Nanobody design against TsaB

The target is tRNA threonylcarbamoyladenosine biosynthesis protein TsaB from Saccharospirillaceae.

Target sequence: MMNLLSIDTTADLCSIALQAADQQYTFHESRPREHAKILLPEIQQLLQQAGLTASDLDLIVVGRGPGSFTGVRIATSVAQGLALAADCPILPVSTLQSVAYSASLTGAKSIWVALDARMSEWYFCRYQLAQLGNIPQSVSDEVVIAPKDLQLELDPQAVLVGNGWQTDYPLAESLQHFSGQVLGDILLPHAQHSLALAKQLLESNSAQAVAPEEAIPIYLRDKVTWDNKPKVGS

Starting nanobody, numbered sequentially like the target: QVQLQESGGGLVQAGGSLRLSCVASGRIDDIEMIVWFRQAPGKERKFVAAILGEATLIAESVKGRFTISRDNAKNTVHLQMNSLKPEDTAVYYCHSLSSEEKKHYWGKGTQVTVSS

Predicted complex (target, then binder):
């Protein structure tokens, strides 16, 4: 059986799932500002619990964004390093699609995902379940947008997921009286769900794993933060 | 654009220690992973250790004997190798991957030979 690792570091979240044979091992905690410090050690701990080493991995699933600028880059770098250690490919998975997948497990078929992008903006995408299984299909582009600028036709069957719906940001008039169901338990990606989604994407040929250098993060916003800041005296 | 250069290899008796260095001629960002590999004669290149910021990953075969560290002031990554065994004999390579450039950077390697 394949040994699969899934990681996502969206916002303050560190989420890890390891499948080894019929067992799953997980770490899923909010760790503000600790992504770089804890991700590799926690992955190593899960590998040890499973009796595996990094070289035993057959596939690494990584949340490629959109999400926290620093978090997505850390997850991608770790995935790339582990993939080199294991000589295995990486499957990048949309963080928005992963949240939609979590919603699909509740039976939701029209899913609007909003993640808090700070600065009064959301990462946003709409999904619908196709005829096959629980793979959500995007029916809009993935965007970063202020919710006051969203121009949407109402869908009373839409299920609203992601921590964006919990923000106080001003909403467009069409959304101020929206009666769609918010699922308050589905806020951020979960690596176990990303792992299950990844398997379905591969099985249906809806996605292909890539070489480590091709696992490119998606930011949707410019790199205007501290990332890649030159060090003094370099 | 990064250029990597390894140093610190040599001949050592079993049980001895060596410290390898990987100096980068570009900047090594705290969120770019630096990896050490080794290749024994006639064998495939194998993972040894990696560092991302202060976080590390060590191959099981050298865990407890090797440590990896970073000196950001000198843009250098070190591999401290203790309790060396003849099976540690290999050419050791430093590696970095830039996803923005989609490019692997390799050093030329440094030979470590551990005699019985």
């Amino acid at each position: 059986m394949m040994n699969l690792l899934s990681i996502d570091t969206t916002a303050d979240l560190c989420s890890i799932a390891l499948q080894a044979a019929d067992q799953q091992y997980t770490f899923h905690e909010s760790r503000p500002r600790e992504h770089a410090k804890i991700l590799l050690p926690e992955i190593q701990q899960l590998l040890q619990q499973a009796g595996l080493t990094a070289s035993d991995l057959d596939l690494i699933v990584v949340g490629r964004g959109p999400g926290s600028f620093t978090g997505v880059r850390i997850a991608t770098s770790v995935a790339q390093g582990l993939a080199l250690a294991a000589d295995c490919p990486i499957l990048p998975v949309s963080t928005l699609q992963s949240v939609a997948y979590s919603a699909s497990l509740t039976g939701a078929k029209s899913i609007w995902v909003a993640l808090d992008a700070r600065m009064s903006e959301w990462y946003f995408c709409r999904y619908q379940l196709a005829q096959l299984g629980n793979i959500p299909q995007s029916v809009s582009d993935e965007v970063v947008i202020a919710p006051k600028d969203l121009q949407l036709e109402l869908d009373p069957q839409a299920v609203l997921v992601g921590n964006g719906w919990q923000t106080d940001y001003p909403l467009a008039e069409s959304l101020q009286h929206f009666s769609g169901q918010v699922l308050g338990d589905i806020l951020l990606p979960h690596a176990q769900h990303s792992l299950a989604l990844a398997k379905q994407l591969l099985e249906s040929n809806s996605a292909q794993a890539v070489a480590p250098e091709e696992a490119i993060p998606i930011y949707l916003r410019d790199k205007v933060t501290w990332d890649n800041k030159p060090k003094v005296g370099s | 654009q990064v250029q990597l250069q390894e140093s610190g290899g040599g001949l050592v008796q079993a049980g001895g220690s060596l410290r390898l260095s990987c100096v980068a001629s570009g900047r090594i960002d705290d969120i770019e992973m630096i990896v050490w590999f080794r290749q024994a004669p006639g064998k495939e290149r194998k993972f040894v250790a990696a560092i991302l910021g202060e976080a590390t990953l060590i191959a099981e075969s050298v865990k407890g004997r090797f440590t990896i560290s970073r000196d950001n002031a000198k843009n250098t990554v070190h591999l401290q190798m203790n309790s060396l065994k003849p099976e540690d004999t290999a050419v050791y390579y430093c590696h970095s991957l830039s996803s923005e450039e989609k490019k692997h950077y390799w050093g030329k390697g440094t030979q470590v030979t551990v005699s019985s």

All structures and binding effects here are computed estimates that only experiments could confirm.

Is I31M/L57K/H95Y predicted to bind more weakly or more strongly than its parent, the starting nanobody? Binder I31 in CDR1 rests against target R73 and I74, with a backbone hydrogen bond to S77. Binder L57 in CDR2 meets target Q44, and H95 in CDR3 meets target L84.

Result: Much more weakly, the prediction says. No reliable binding arrangement emerges, so contacts cannot show which replacement is responsible.

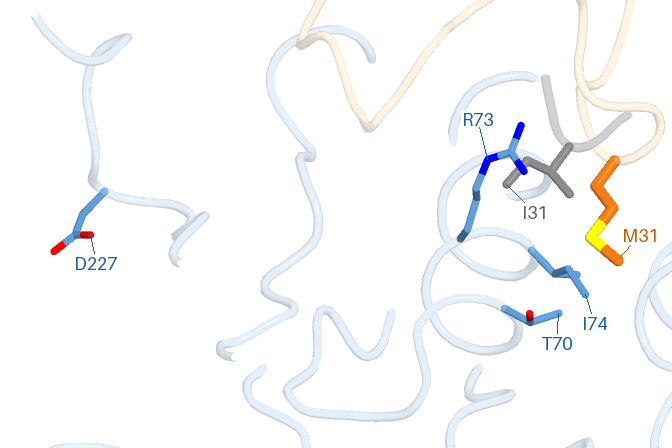
I31M near target T70, R73 and I74, with the old side chain gray, the new one orange and target residues blue. Only one of the repeated predictions is pictured each time, with dashes for its possible hydrogen bonds; the text goes by what most predictions agree on, which may be fewer bonds.

Does D30E/L52D/S99V qualify as an improvement? Binder D30 has no lasting contact, L52 grazes target A36, S77 and V78, and S99 grazes target Q80, E213, I216 and P217.

Result: It does not; predicted binding falls sharply, and the model cannot place the binder with confidence. A charge at binder position 52 may suit its largely nonpolar surroundings poorly.

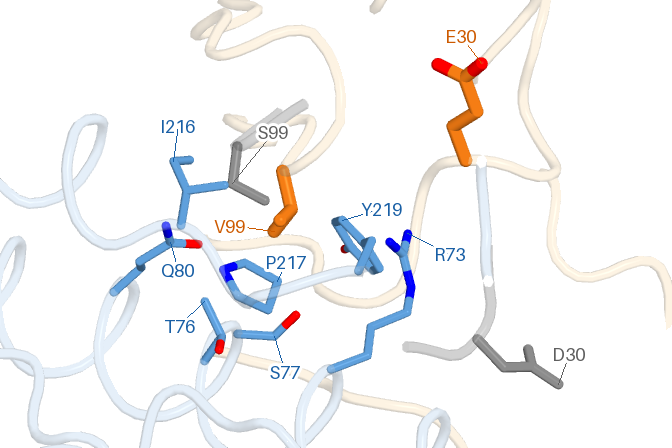
S99V and D30E with target R73, T76, S77, Q80 and P217.

Is I31Y/L52Y/L57Q expected to bind less well than the parent? Binder I31 lies against target R73 and I74, L52 brushes the target around V78, and L57 contacts target Q44.

Result: Yes, far weaker binding is expected, again without a dependable pose. The tyrosines may be too bulky, though no contacts are available to support this.

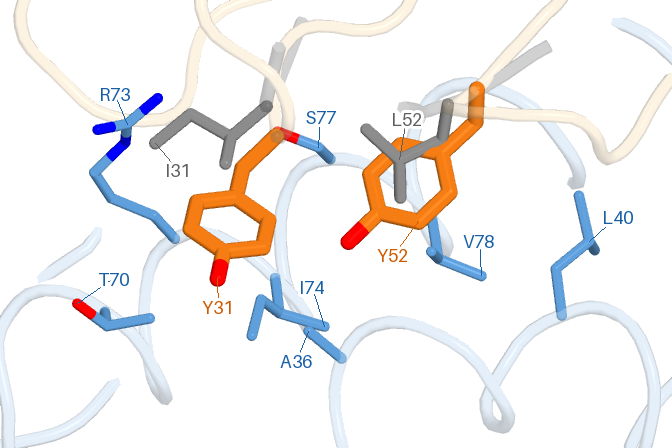
I31Y and L52Y with target A36, L40, R73, I74 and V78.

How does R27S/E32Q/A55V affect the bound state? Binder R27 skims target K231, E32 forms a salt bridge with target R73, and A55 sits against target L40 and P41.

Result: The modelled complex is destabilised. Binder S27 has no steady partner, Q32 only brushes target S77, and H95 loses target L84. Binder V55 keeps alanine's contacts, but its extra bulk may cost something, as may the lost salt bridge.

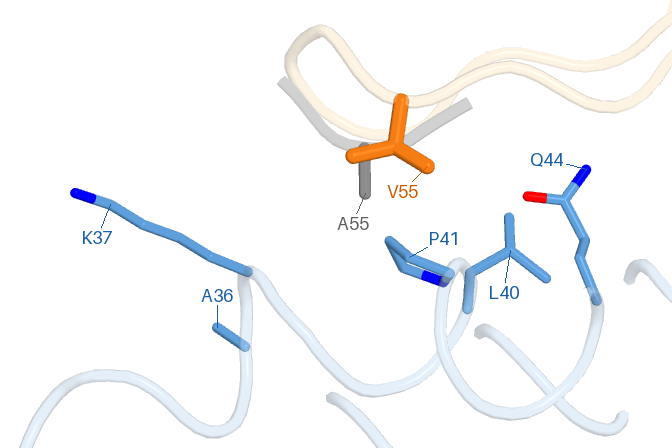
A55V beside target K37, L40 and P41.

Is R27E/I31S/I58L at least as good as the parent? Binder R27 and I58 lightly touch target K231 and Q44 respectively, while I31 leans on target R73 and I74.

Result: Yes, it roughly matches the parent in predicted binding, and the parent stays. Binder E27 has no steady contact, and L58 still grazes target Q44. Binder S31 gives up target I74 but hydrogen-bonds to R73, so a small polar residue seems acceptable here.

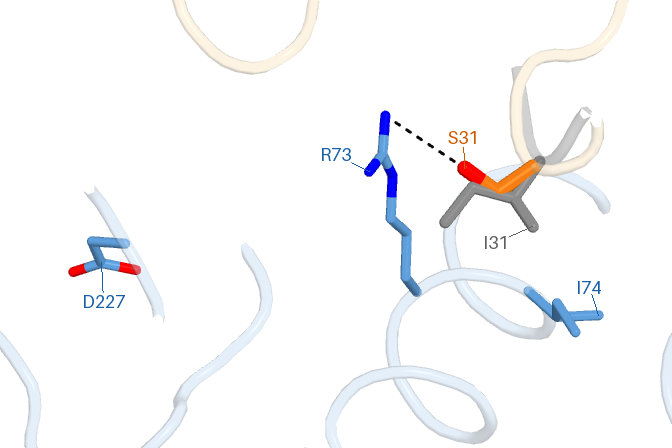
I31S near target R73 and I74.

Is predicted binding enhanced by L57T/L97W/S99Q? Binder L57 contacts target Q44, L97 in CDR3 nestles among target Q80, L84, P212 and E213, and S99 sits loosely near target Q80.

Result: No, predicted binding is diminished, and the pose shifts. Binder T57 hydrogen-bonds to target Q44 and Q99 to the target R73 backbone. However, binder W97 keeps only target Q80, and K102 loses its salt bridge to target E214. Tryptophan may be too large for leucine's niche.

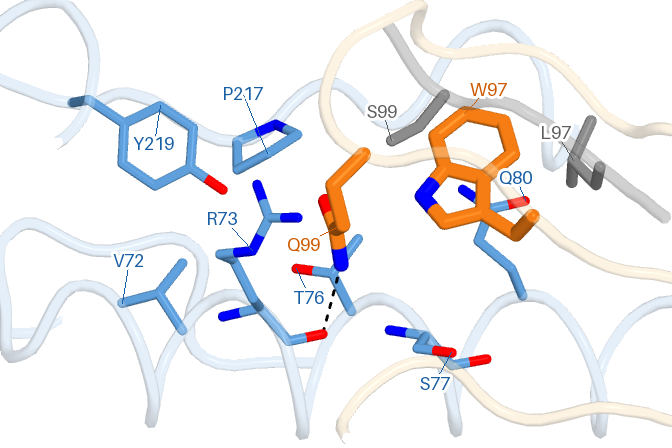
L97W and S99Q with target R73, T76, Q80 and P217.

Would M33L/G53E/A55G be expected to bind more weakly or more strongly? Binder M33 in CDR1 covers target V78 and G81. In CDR2, G53 has no steady partner and A55 touches target L40 and P41.

Result: Much more strongly, by prediction, and this variant becomes the parent. Binder L33 adds target L40 and S77 to methionine's contacts, E53 and L52 settle against target A36, and G55 makes only glancing contact. The binder's I58 backbone bonds to target Q44, and framework F37 reaches target A85. A branched leucine and a smaller residue 55 may let the binder seat more snugly on these helices, though the replacements share the credit.

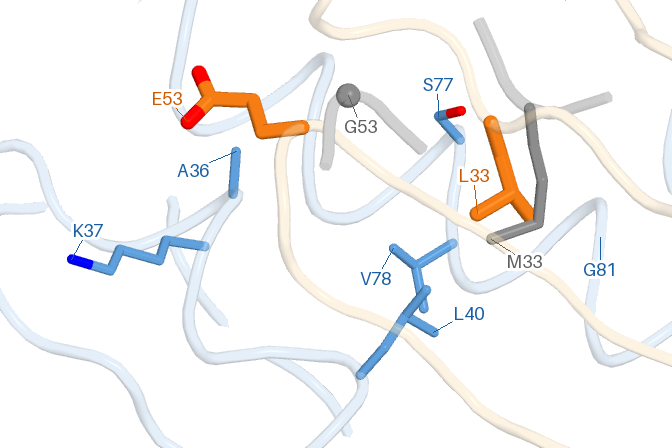
M33L and G53E with target A36, L40, S77, V78 and G81.

Does S99T count as an improvement? Binder S99 now just brushes target T76 and Q80.

Result: It does not; predicted binding is flat, and the parent stays. Binder T99 hydrogen-bonds to target Q80, which perhaps only repays the cost of displacing water.

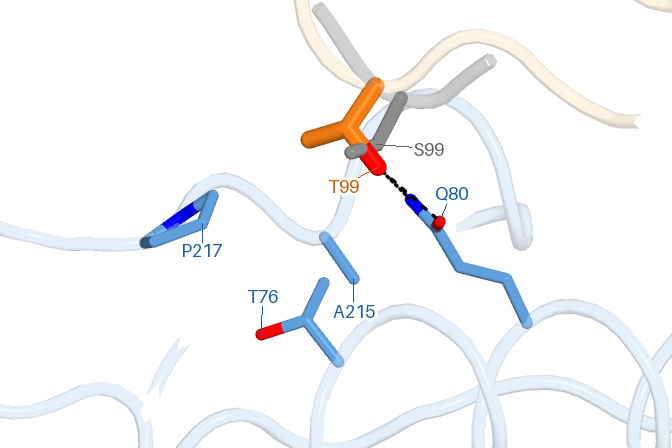
S99T near target T76, Q80 and P217.

Should D29N/E53R/K102E be expected to bind less well? Binder D29 pairs with target R73, E53 rests on target A36, and K102 pairs with target E214 while touching I216.

Result: Yes, weaker binding is expected. The pose moves, and none of the new residues holds a steady contact. Neutralising one charge and reversing the others probably spoils the electrostatic match, with no single replacement clearly responsible.

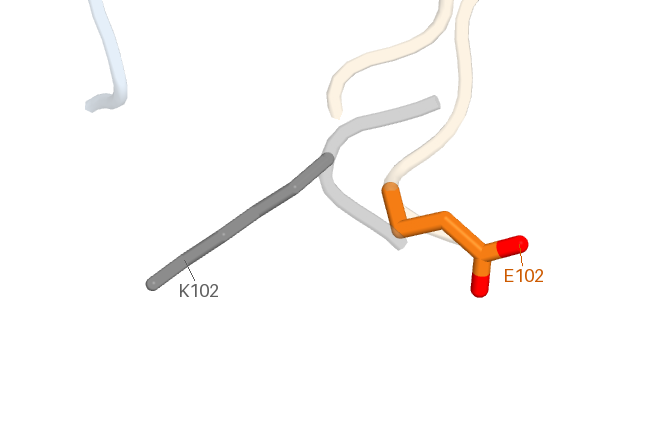
K102E, with the old binder laid onto the new pose and no target residue close enough to draw.

What does S99V alone do to the bound state? The binder's serine only skims target T76 and Q80.

Result: The modelled complex is stabilised, and this variant becomes the parent. Binder V99 fits against target T76, S77 and P217, and E100 gains a salt bridge to target R73. Valine resembles threonine in shape but lacks its hydroxyl, which suggests that nonpolar packing supplies the benefit.

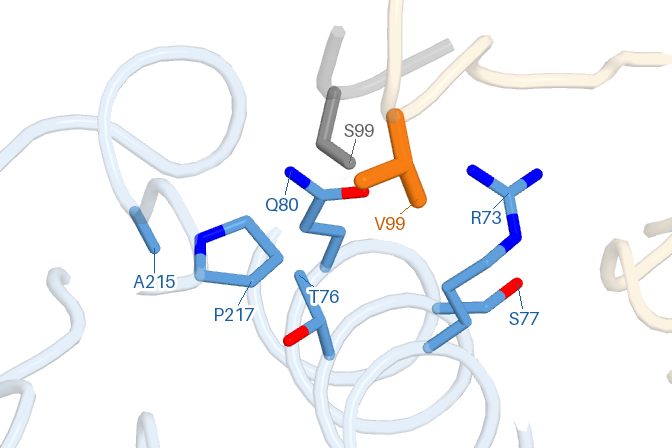
S99V among target R73, T76, S77 and P217.

Does E54D/E100I/K102R at least equal the parent? Binder E54 lies against target K37, E100 pairs with target R73, and K102 contacts target E214 and I216.

Result: No, it falls far short in the prediction. The pose shifts as binder D54 bonds to the target L40 backbone, I100 meets target F69, and R102 keeps only target I216. Binder D29 and residue 100 both lose their salt bridges to target R73, a plausible source of the drop.

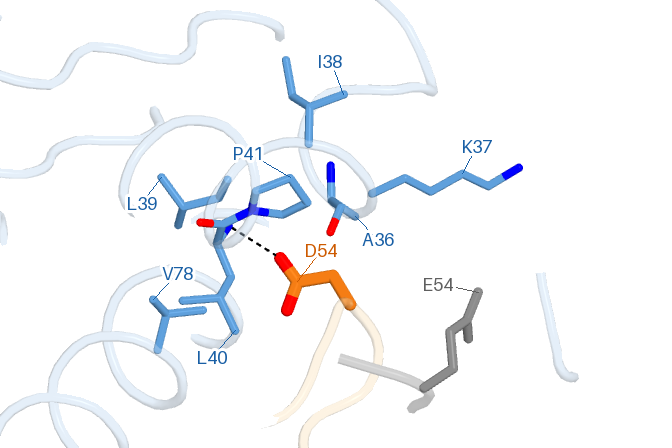
E54D near target K37, L40 and P41, with the old binder laid onto the new pose.

Does E32S/H95V/K102G enhance predicted binding? Binder E32 and K102 form salt bridges with target R73 and E214 respectively, and H95 rests on target L84.

Result: No, predicted binding is essentially unaltered, and the parent stays. The smaller residues make faint contact at most, while binder I31 gains target T70 and H104 switches its hydrogen bond from target E213 to Q80. These salt bridges appear dispensable here, perhaps because they are exposed to water.

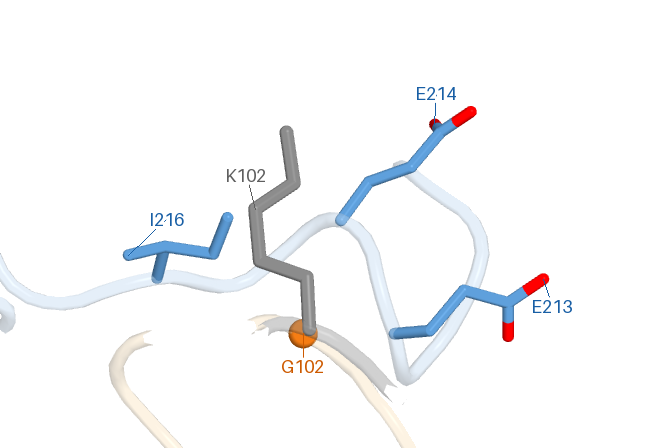
K102G near target E213, E214 and I216.

Is I58Y predicted to bind more weakly or more strongly? Binder I58 in CDR2 holds target Q44 through a backbone hydrogen bond.

Result: Probably neither; the predictions are roughly equal, so isoleucine stays. The bond persists, as might be expected when it does not use the side chain.

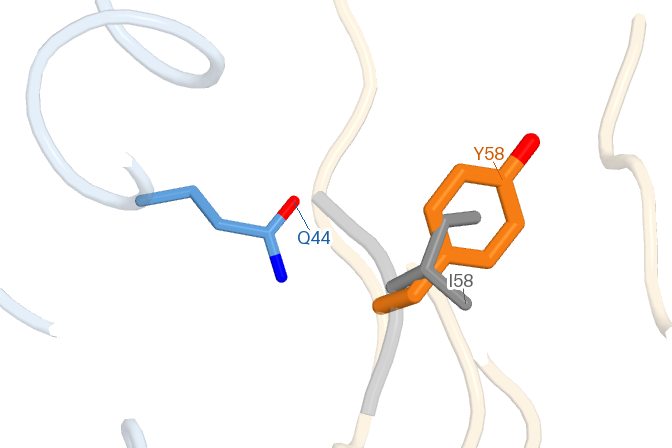
I58Y beside target Q44.

Does D29E/L97I/V99Q earn a place as an improvement? Binder D29 pairs with target R73, L97 touches target Q80, P212 and E213, and V99 touches target T76, S77 and P217.

Result: It does; predicted binding rises, and this variant becomes the parent. Binder Q99 hydrogen-bonds to target S77, Q80 and the R73 backbone while still touching P217. Binder E29 and D30 make backbone hydrogen bonds to target R73, and I97 keeps target Q80 and P212. Glutamine's reach may allow a useful polar network, but the gain belongs to the combination.

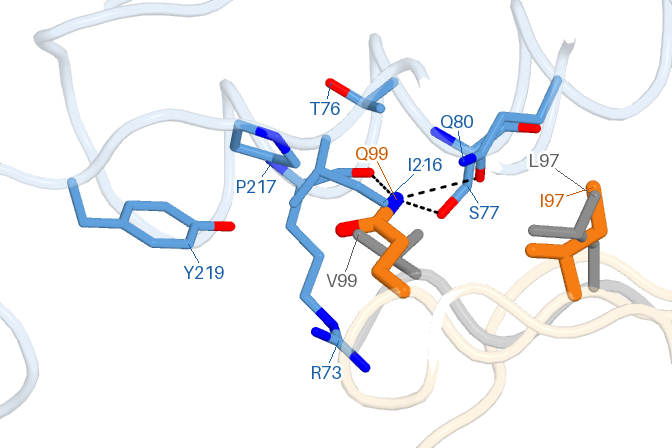
V99Q and L97I with target R73, S77, Q80 and P217.

Is weaker binding predicted for K102R? Binder K102 in CDR3 now lies against target I216.

Result: No, comparable binding is predicted, and lysine stays. Arginine, also long and positive, makes the same contact. A new salt bridge from binder E100 to target K223 brings no evident gain.

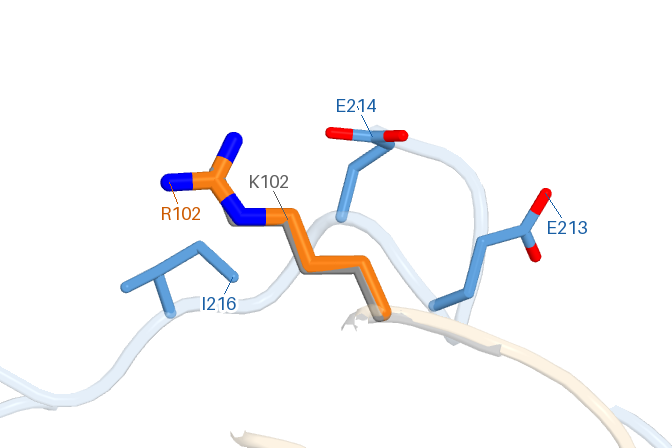
K102R near target E213, E214 and I216.

How does the bound state respond to L33Q/L52F/E54D? Binder L33 contacts target S77, L52 contacts target A36, and E54 grazes target K37.

Result: It is strongly destabilised in the model. Binder Q33 makes only light contact, F52 spreads over target L40, S77, V78 and G81, and D54 bonds to the target L40 backbone. Binder E53 loses target A36, and F37 loses target A85. A polar residue and a bulky ring may disrupt the fit on this largely nonpolar patch.

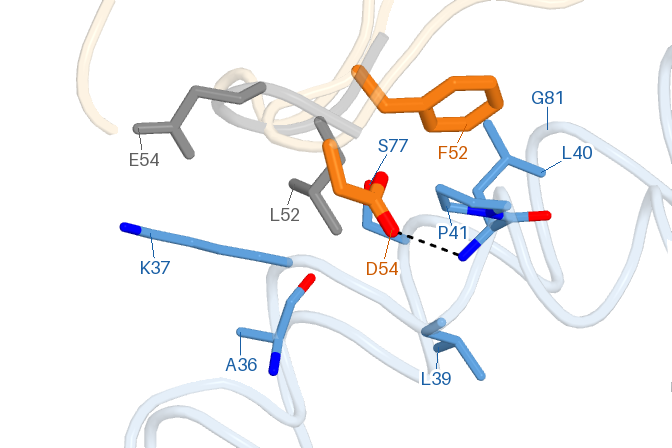
L52F and E54D with target A36, K37, L40, S77 and G81.

Is I28T/E32D/Q99V at least as good as the parent? Binder I28 has no steady partner, E32 touches target S77 and pairs with R73, and Q99 bonds to target R73, S77 and Q80.

Result: Yes, it is predicted to match, and the parent stays. Binder T28 remains unengaged, D32 keeps the salt bridge, and V99 rests against target R73, T76, S77 and P217. Packing may offset the lost hydrogen bonds.

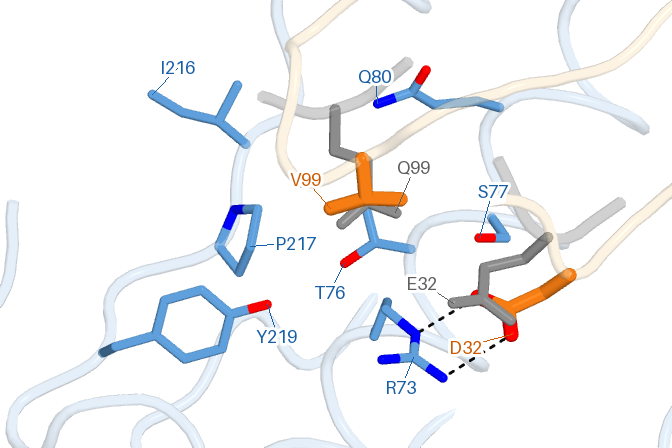
Q99V and E32D with target R73, T76, S77, Q80 and P217.

The best design carries D29E/M33L/G53E/A55G/L97I/S99Q relative to the start. It has a confidently modelled interface and is predicted to bind far better.

Final sequence: QVQLQESGGGLVQAGGSLRLSCVASGRIEDIELIVWFRQAPGKERKFVAAILEEGTLIAESVKGRFTISRDNAKNTVHLQMNSLKPEDTAVYYCHSISQEEKKHYWGKGTQVTVSS

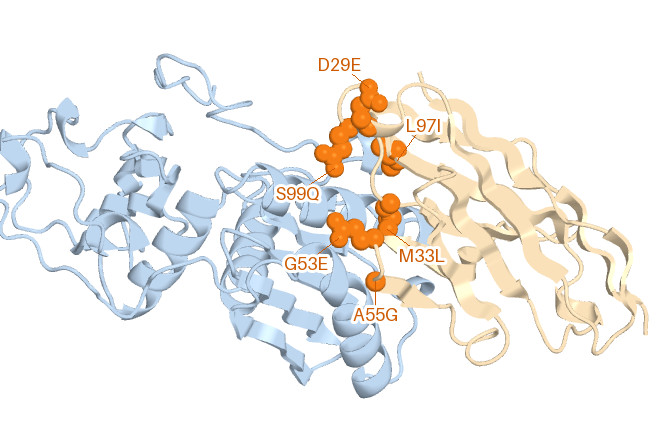
The final complex, with the target pale blue, the binder pale orange and side chains that differ from the start as orange spheres.

The predictions favor a close, mostly nonpolar fit against the target's helices, bordered by polar contacts. Binder L33, L52, E53 and L57 cover target S77, A36, L40 and Q44, with glycine at 55 leaving room. Framework F37, F47 and W106 cover target L84 and A85. In CDR3, leucine or isoleucine suits position 97 near target Q80 and P212, while 99 favors valine for packing or glutamine for hydrogen bonding. Acidic binder residues at 29, 32 and 100 gather around target R73, although the charge at 32 appears optional. Positions 58 and 102 tolerate some variation.

The predictions disfavor variants with large residues at binder positions 31, 52 or 97, glutamine at 33, aspartate at 52 or 54, or loss of the acid at 29 or 100. These warnings come from combined replacements, so each is tentative on its own.